# Editing a nanobody against a bacterial DUF3795 protein

The target is a bacterial DUF3795 domain-containing protein, possibly just one domain of it.

Target sequence: MAKNIACCGLDCDECLAYKATVSNSDELRKQTADQWSKMFNGNIEPETINCLGCKSEVLFSHCNVCEIRKCSLDKGLDNCGKCSQFSCETVEGVLQHAPEARVNLERIKNFQ

Starting nanobody: QVQLQESGGGLVQAGGSLRLSCAASGRTSSLEIMGWFRQAPGKEREFVATVVVRSDPLVYADFVKGRFTLSRDNAKNMVYLQMNSLKPEDTAVYYCGAATRYYYNYGRRLEYYWGQGTQVTVSS

The two are predicted to dock like this:
């Protein structure tokens, strides 16, 4: 059962950035930076690949502008599975491409 | 700016147990990760187990799952590694590692600090 769930339902334990951060793996940081540089048409430096989760003080820069994170935090929710409006159009932007995130949030919703 | 002090290493027979301790002191207010890494002769330092200090998830390397347990004393910035069912391949210098956050340009970065290491030797 996934225990480290982002606001959007993604499993941080499966995220390369989170893995790189918690294991202090320069190899994983380089791998992540290379992949994300291609994905976002940018030049992401390995030393910026740090993330300890949506609610932490250590975030990759994209997380600071994430609409789902902002909404969840503004409502005082751990994740969108605890939201009475689940699954709104905003979170569907992620869930349509991440079926595992949907499973995680639906499980959380069902255990409330 | 963070000092780390390990203890608890030693010589133990295969199948035995050891408990490592690490205390962090100094500027600990921005401490985000504490845990254990190890380095066997001729090998690179490898991840063993860490805890994310502010949210408490424990993370283990695949090779130690089920045999080692990380725990911590929040009040004293201490972490412990209970190592059970030790094998000769666990022989290494075990380093306490800690990461503190700081800001650089447009993001948050981590700076890593290391203890002096404590030797763990597992005889067959």
């Amino acid at each position: 059962m996934a225990k480290n769930i982002a606001c959007c339902g993604l499993d941080c334990d499966e995220c390369l950035a989170y893995k790189a951060t918690v294991s202090n793996s320069d190899e994983l940081r380089k791998q992540t930076a290379d992949q994300w540089s291609k994905m976002f048409n940018g030049n992401i430096e390995p030393e910026t690949i740090n993330c300890l989760g949506c609610k932490s003080e250590v975030l990759f820069s994209h997380c600071n502008v994430c609409e789902i994170r902002k909404c969840s935090l503004d409502k005082g929710l751990d994740n969108c599975g605890k939201c009475s409006q689940f699954s709104c159009e905003t979170v569907e932007g992620v869930l349509q491409h991440a079926p595992e995130a949907r499973v995680n949030l639906e499980r959380i919703k069902n255990f409330q | 700016q963070v000092q780390l002090q390990e203890s608890g290493g030693g010589l133990v027979q295969a199948g035995g147990s050891l408990r490592l301790s690490c205390a962090a002191s100094g500027r600990t207010s921005s401490l985000e990760i504490m845990g254990w890494f190890r380095q066997a002769p001729g090998k690179e330092r490898e991840f063993v187990a860490t805890v994310v200090v502010r949210s408490d998830p424990l993370v283990y390397a695949d090779f130690v799952k089920g045999r080692f347990t990380l725990s911590r004393d929040n009040a004293k910035n201490m972490v412990y590694l209970q190592m059970n069912s030790l094998k000769p391949e666990d022989t290494a210098v075990y380093y306490c590692g800690a990461a503190t956050r700081y800001y650089y340009n447009y993001g948050r970065r981590l700076e890593y600090y290391w203890g002096q290491g404590t030797q763990v030797t597992v005889s067959s």

The site spans a helix bearing target Thr21, Val22 and Ser23, and loops bearing Asn24, Asn50, Leu52, Glu57 and Val58. Numbering is sequential along each chain, not an antibody scheme. All structures and binding effects here are computed, not measured. Each trial edits the incumbent, the best nanobody so far.

## Trial 1

The edits are p.Ile33Leu, p.Arg109Lys and p.Tyr112Arg. Ile33 (CDR1) rests on target Thr21 and Leu52. In CDR3, Arg109 meets target Glu47, while Tyr112 lies against target Asn24 and hydrogen-bonds to Arg29 and the Thr21 backbone. The variant is predicted to bind worse. Its placement is uncertain, though arginine near target Arg29 could be repelled.

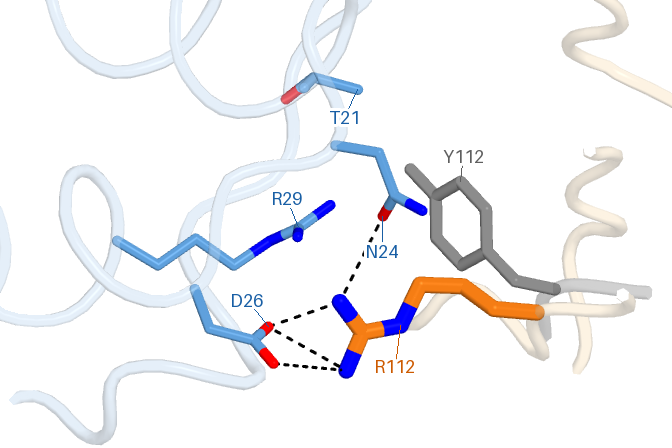
Binder p.Tyr112Arg near target Thr21, Asn24 and Arg29, with the old side chain gray, the new orange and target residues blue. The close-ups each come from a single predicted structure, whose polar contacts are dashed; some don't hold up in repeat predictions, and the text doesn't count them.

## Trial 2

Alone, p.Arg109Leu removes the positive charge beside target Glu47. Predicted affinity is about unchanged. Leucine touches target Glu47 and Thr48, and binder Arg108 gains a backbone hydrogen bond to target Asn50. The charge seems dispensable here.

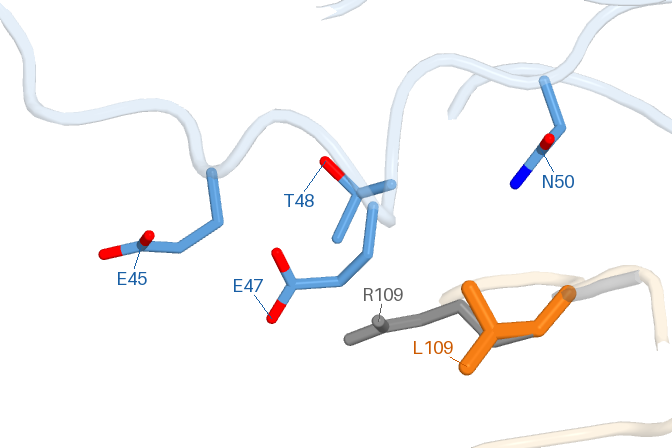
Binder p.Arg109Leu near target Glu47 and Thr48.

## Trial 3

The edit p.Tyr112Thr shrinks the residue contacting target Thr21, Asn24 and Arg29. Little change in affinity is expected. Threonine hydrogen-bonds to target Asn24, and binder Arg109 gains a salt bridge to target Glu45, perhaps offsetting the lost contacts.

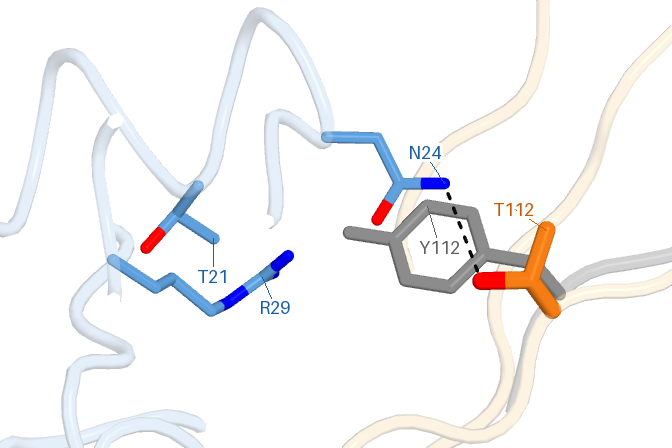
Binder p.Tyr112Thr near target Thr21, Asn24 and Arg29.

## Trial 4

Here p.Thr50Val accompanies p.Leu110Val. Thr50 (CDR2) hydrogen-bonds to the target Val22 backbone; Leu110 (CDR3) sits against target Asn50 and Val58. The pair is predicted to bind about as well. Val50 trades the bond for nonpolar contact with target Val22, and Val110 reaches only target Val58. The effects may be small or may cancel.

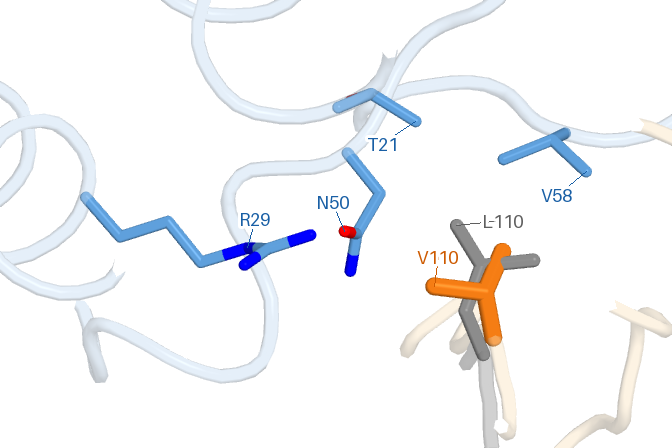
Binder p.Leu110Val near target Asn50 and Val58.

## Trial 5

This trial combines p.Pro57Ala, p.Val59Ile and p.Tyr112Leu. In CDR2, Pro57 grazes target Tyr18 and Val59 leans on target Val22; Tyr112 contacts target Thr21, Asn24 and Arg29. The set is expected to reduce affinity. Leucine cannot make tyrosine's side-chain hydrogen bonds, but without a reliable model the cause stays open.

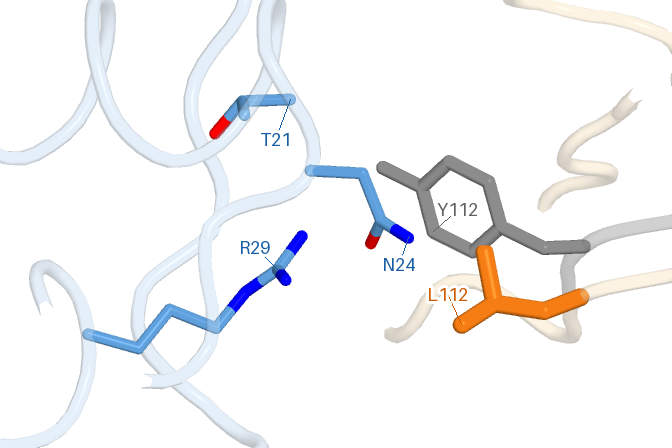
Binder p.Tyr112Leu near target Thr21, Asn24 and Arg29.

## Trial 6

In CDR1, p.Glu32Ile replaces a residue touching target Leu52 and Val58, and p.Ile33Tyr one touching target Thr21 and Leu52. Worse binding is predicted, with no dependable pose. Tyrosine may crowd this patch, or the glutamate may be missed.

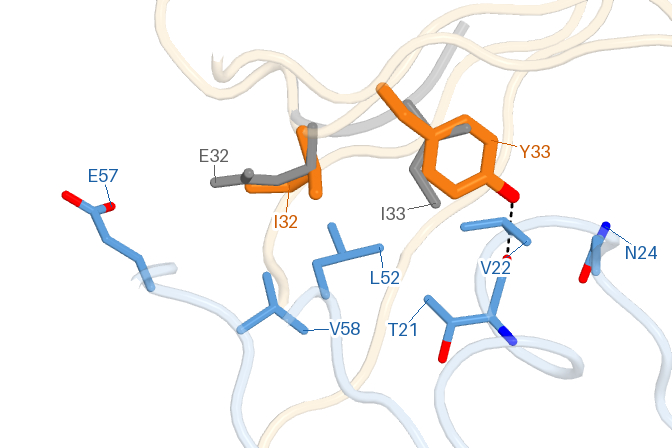
Binder p.Glu32Ile and p.Ile33Tyr near target Thr21, Leu52 and Val58.

## Trial 7

The edits p.Glu32Trp and p.Leu110Gln change two neighbors of target Val58, which also touch target Leu52 and Asn50, respectively. They are expected to reduce affinity sharply. The complex cannot be placed reliably; a bulky indole and a polar amide could each disturb this nonpolar packing.

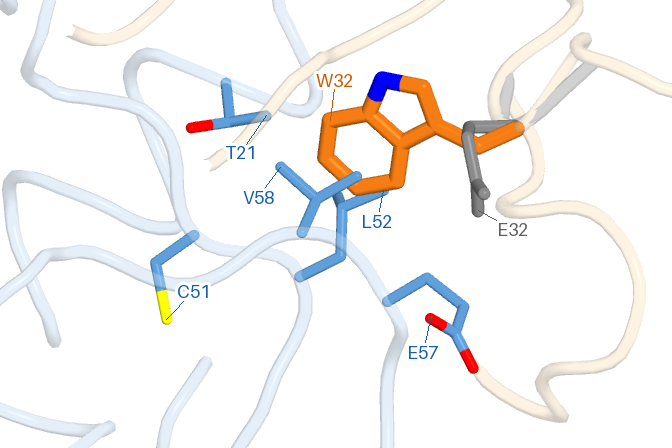
Binder p.Glu32Trp, laid onto the earlier design's pose, near target Leu52 and Val58.

## Trial 8

With p.Arg109Val, a short branched residue replaces the arginine against target Glu47. Predicted binding stays level. Valine only brushes target Glu47 and Asn50, suggesting that this position contributes little to the starting interface.

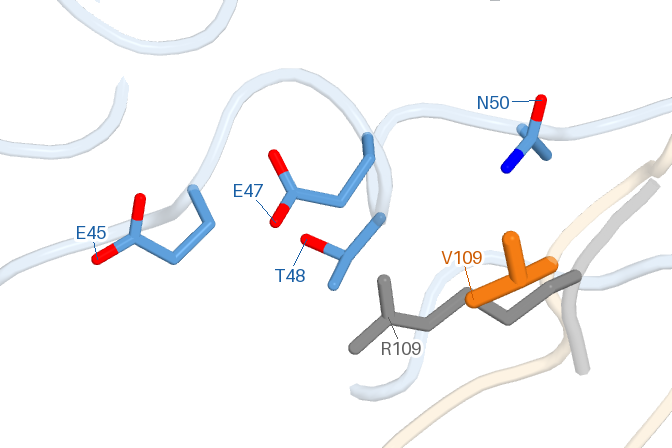
Binder p.Arg109Val near target Glu47 and Asn50.

## Trial 9

The edit p.Asn105Asp adds negative charge at a CDR3 position lacking steady target contact. The variant is predicted to bind better and becomes the incumbent. Asp105 makes no steady contact either. However, binder Arg108 exchanges its salt bridge and hydrogen bond with target Glu57 for a backbone hydrogen bond to target Asn50, and binder Arg109 pairs with target Glu45. Both new bonds appeared separately in neutral trials, so they explain the gain incompletely; aspartate may help settle this arginine-rich loop.

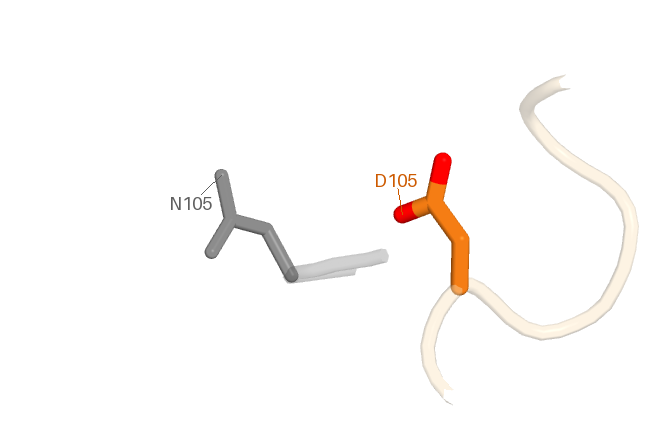
Binder p.Asn105Asp, with the old binder laid onto the new pose and no target residue close enough to draw.

## Trial 10

Next come p.Ile33Phe, p.Gly107Ser and p.Tyr112His. Ile33 contacts target Thr21 and Leu52, Gly107 (CDR3) skims target Glu57, Val58 and Leu59, and Tyr112 now rests only on target Asn24. Far worse binding is predicted, and no trustworthy pose emerges. A ring at 33 or a side chain at 107 may lack room.

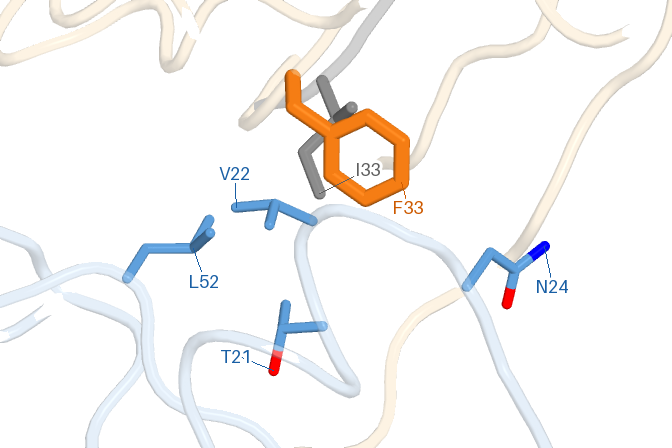
Binder p.Ile33Phe near target Thr21 and Leu52.

## Trial 11

The edits are p.Pro57His, p.Leu110Ile and p.Tyr112Trp. Pro57 grazes target Tyr18, Leu110 meets target Asn50 and Val58, and Tyr112 meets target Asn24. Together they are expected to enhance affinity, and all carry forward. His57 nestles against target Asn4 and Tyr18, hydrogen-bonding to Asp13 and Tyr18. Ile110 keeps leucine's partners, while Trp112 both covers and hydrogen-bonds to target Asn24. Rings that also hydrogen-bond plausibly suit these polar patches, though no edit is isolated.

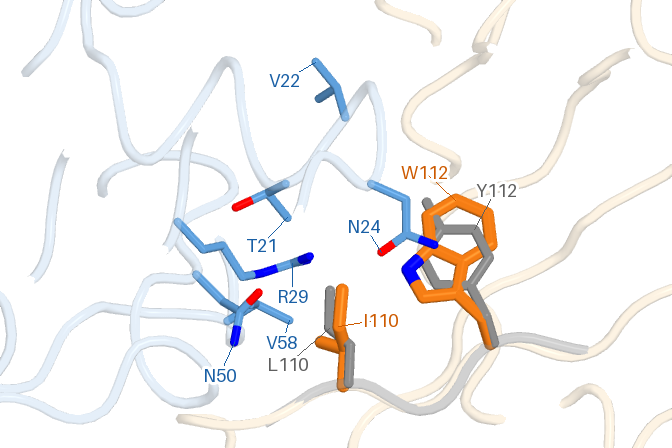
Binder p.Leu110Ile and p.Tyr112Trp near target Asn24, Asn50 and Val58.

## Trial 12

The reversion p.Asp105Asn joins p.Arg109Phe. Asp105 now lightly touches target Thr48, and Arg109 lies against target Glu47. This variant is predicted to bind worse. Asn105 has no steady contact, and Phe109 only skims target Glu47 and Asn50. Losing the aspartate is a likely cause, given trial 9, but phenylalanine may contribute.

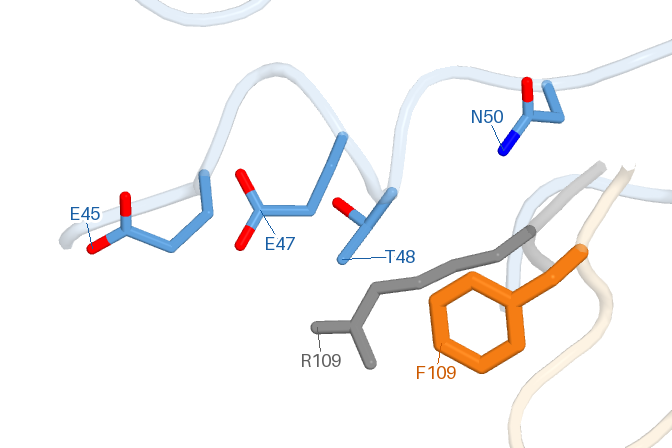
Binder p.Arg109Phe near target Glu47 and Asn50.

## Trial 13

Here p.His57Tyr alters the contact with target Asn4, Asp13 and Tyr18, while p.Tyr106Phe changes a CDR3 residue grazing target Glu57. The pair is expected to reduce affinity. Tyr57 retains target Asn4 and the Asp13 hydrogen bond but loses Tyr18, and Phe106 has no steady contact. The smaller histidine may fit better, although the missing hydroxyl at 106 could matter.

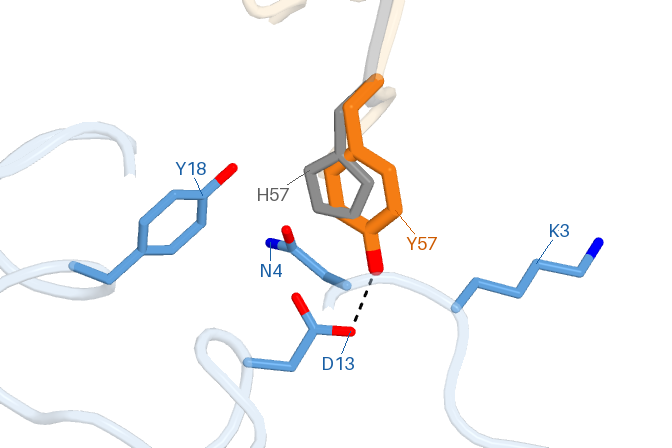
Binder p.His57Tyr near target Asn4, Asp13 and Tyr18.

## Trial 14

In CDR2, p.Thr50Val removes the hydrogen bond to the target Val22 backbone, and p.Ser55Asn changes a residue without steady contact. Better binding is predicted, and both edits enter the incumbent. Val50 rests on target Val22, and Asn55 brushes target Asn4. Binder Arg54 gains contact with target Lys55, and binder Gly107 forms a backbone-to-backbone hydrogen bond with target Leu59, while binder His57 loses its bond to target Tyr18. Since Val50 also featured in a neutral pair, the gain may reflect this wider reseating.

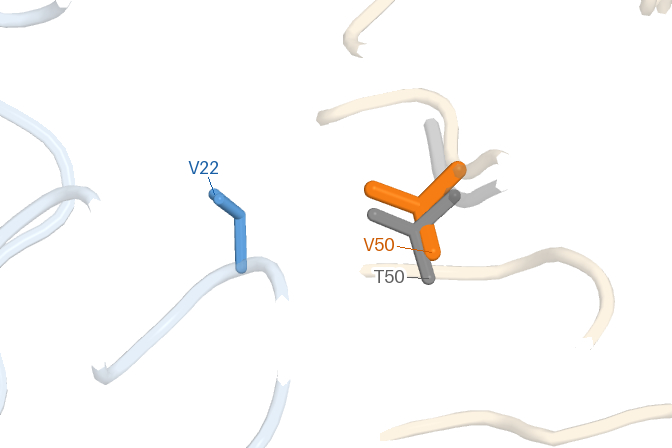
Binder p.Thr50Val near target Val22.

## Trial 15

This trial applies p.Val50Leu, p.Arg54Pro and p.Ile110Val. Val50 contacts target Val22, Arg54 target Lys55 and Ser56, and Ile110 target Asn50 and Val58. The variant is predicted to bind far worse. Leu50 and Pro54 keep those partners, but Val110 loses target Asn50 and binder Ile33 loses target Thr21. New hydrogen bonds, from binder Glu32 to target Ser56 and binder Asn55 to target Asn4, do not compensate. Val110 was tolerated earlier, so leucine's bulk or proline's rigidity may be straining CDR2.

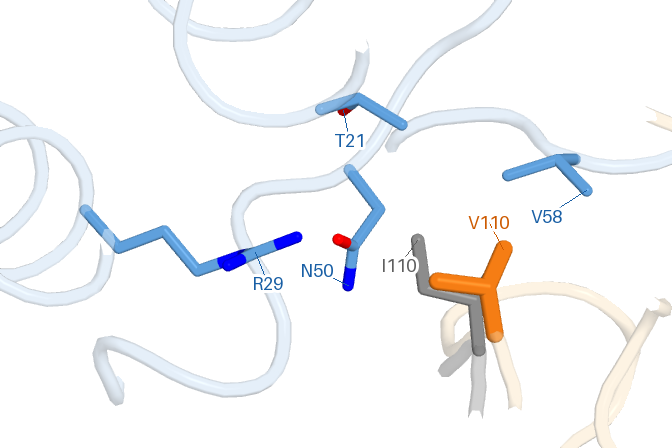
Binder p.Ile110Val near target Asn50 and Val58.

## Trial 16

Alone, p.Trp112Val removes the indole that covers and hydrogen-bonds to target Asn24. It is expected to reduce affinity. Valine hardly reaches that residue and has no polar side-chain group. As small threonine kept a bond there and was tolerated, hydrogen bonding may matter alongside size.

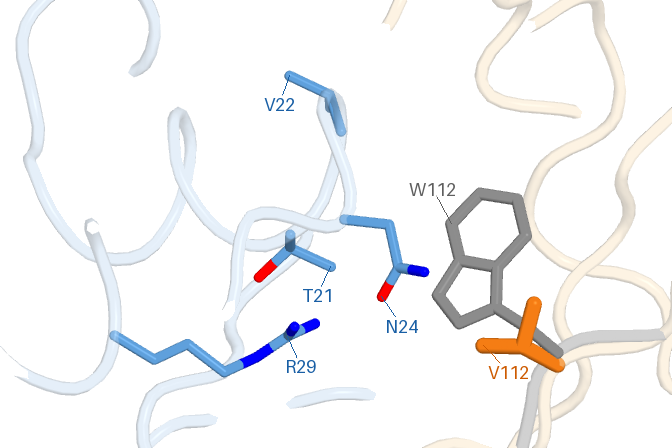
Binder p.Trp112Val near target Asn24.

## Trial 17

The edits are p.Val52Tyr and p.Arg109Lys. Val52 (CDR2) sits against target Leu52; Arg109 touches target Glu47 and forms a salt bridge with Glu45. Much worse binding is predicted, with the placement unresolved. Position 109 accepted other changes earlier, so crowding by tyrosine seems likelier, though lysine is never tested alone.

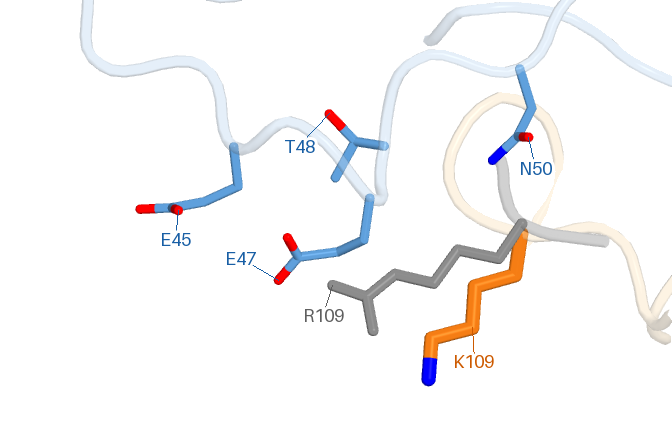
Binder p.Arg109Lys near target Glu45 and Glu47.

## The resulting design

The best design is that of trial 14, carrying p.Thr50Val, p.Ser55Asn, p.Pro57His, p.Asn105Asp, p.Leu110Ile and p.Tyr112Trp. It is predicted to bind far better than the start, with a confidently modelled interface.

Final nanobody: QVQLQESGGGLVQAGGSLRLSCAASGRTSSLEIMGWFRQAPGKEREFVAVVVVRNDHLVYADFVKGRFTLSRDNAKNMVYLQMNSLKPEDTAVYYCGAATRYYYDYGRRIEWYWGQGTQVTVSS

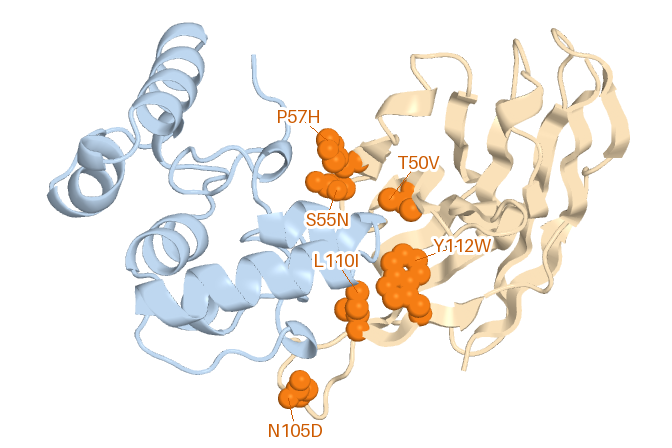
The whole final complex, target pale blue and binder pale orange, with side chains that differ from the start as orange spheres.

## What this target wants

The predictions favor compact nonpolar side chains over target Thr21, Val22, Leu52 and Val58, supplied by binder Ile33, Val50, Val52, Val59 and Ile110. Binder Glu32 also lies against this patch, and framework Phe37 and Phe47 cover target Ser23.

At the polar margins, they favor hydrogen-bonding rings: binder His57 at target Asp13 and Tyr18, and binder Trp112 at target Asn24. In CDR3, Asp105 appears to help indirectly, while the backbones of Gly107 and Arg108 bond to target Leu59 and Asn50. Binder Arg101 and Arg109 pair with target Glu57 and Glu45, although Arg109 was replaceable in the starting design.

The predictions disfavor valine in place of binder Trp112. Less certainly, because these edits came in groups, they argue against aromatics at binder positions 32, 33 and 52, glutamine at 110, a side chain at 107, and leucine at 50 combined with proline at 54.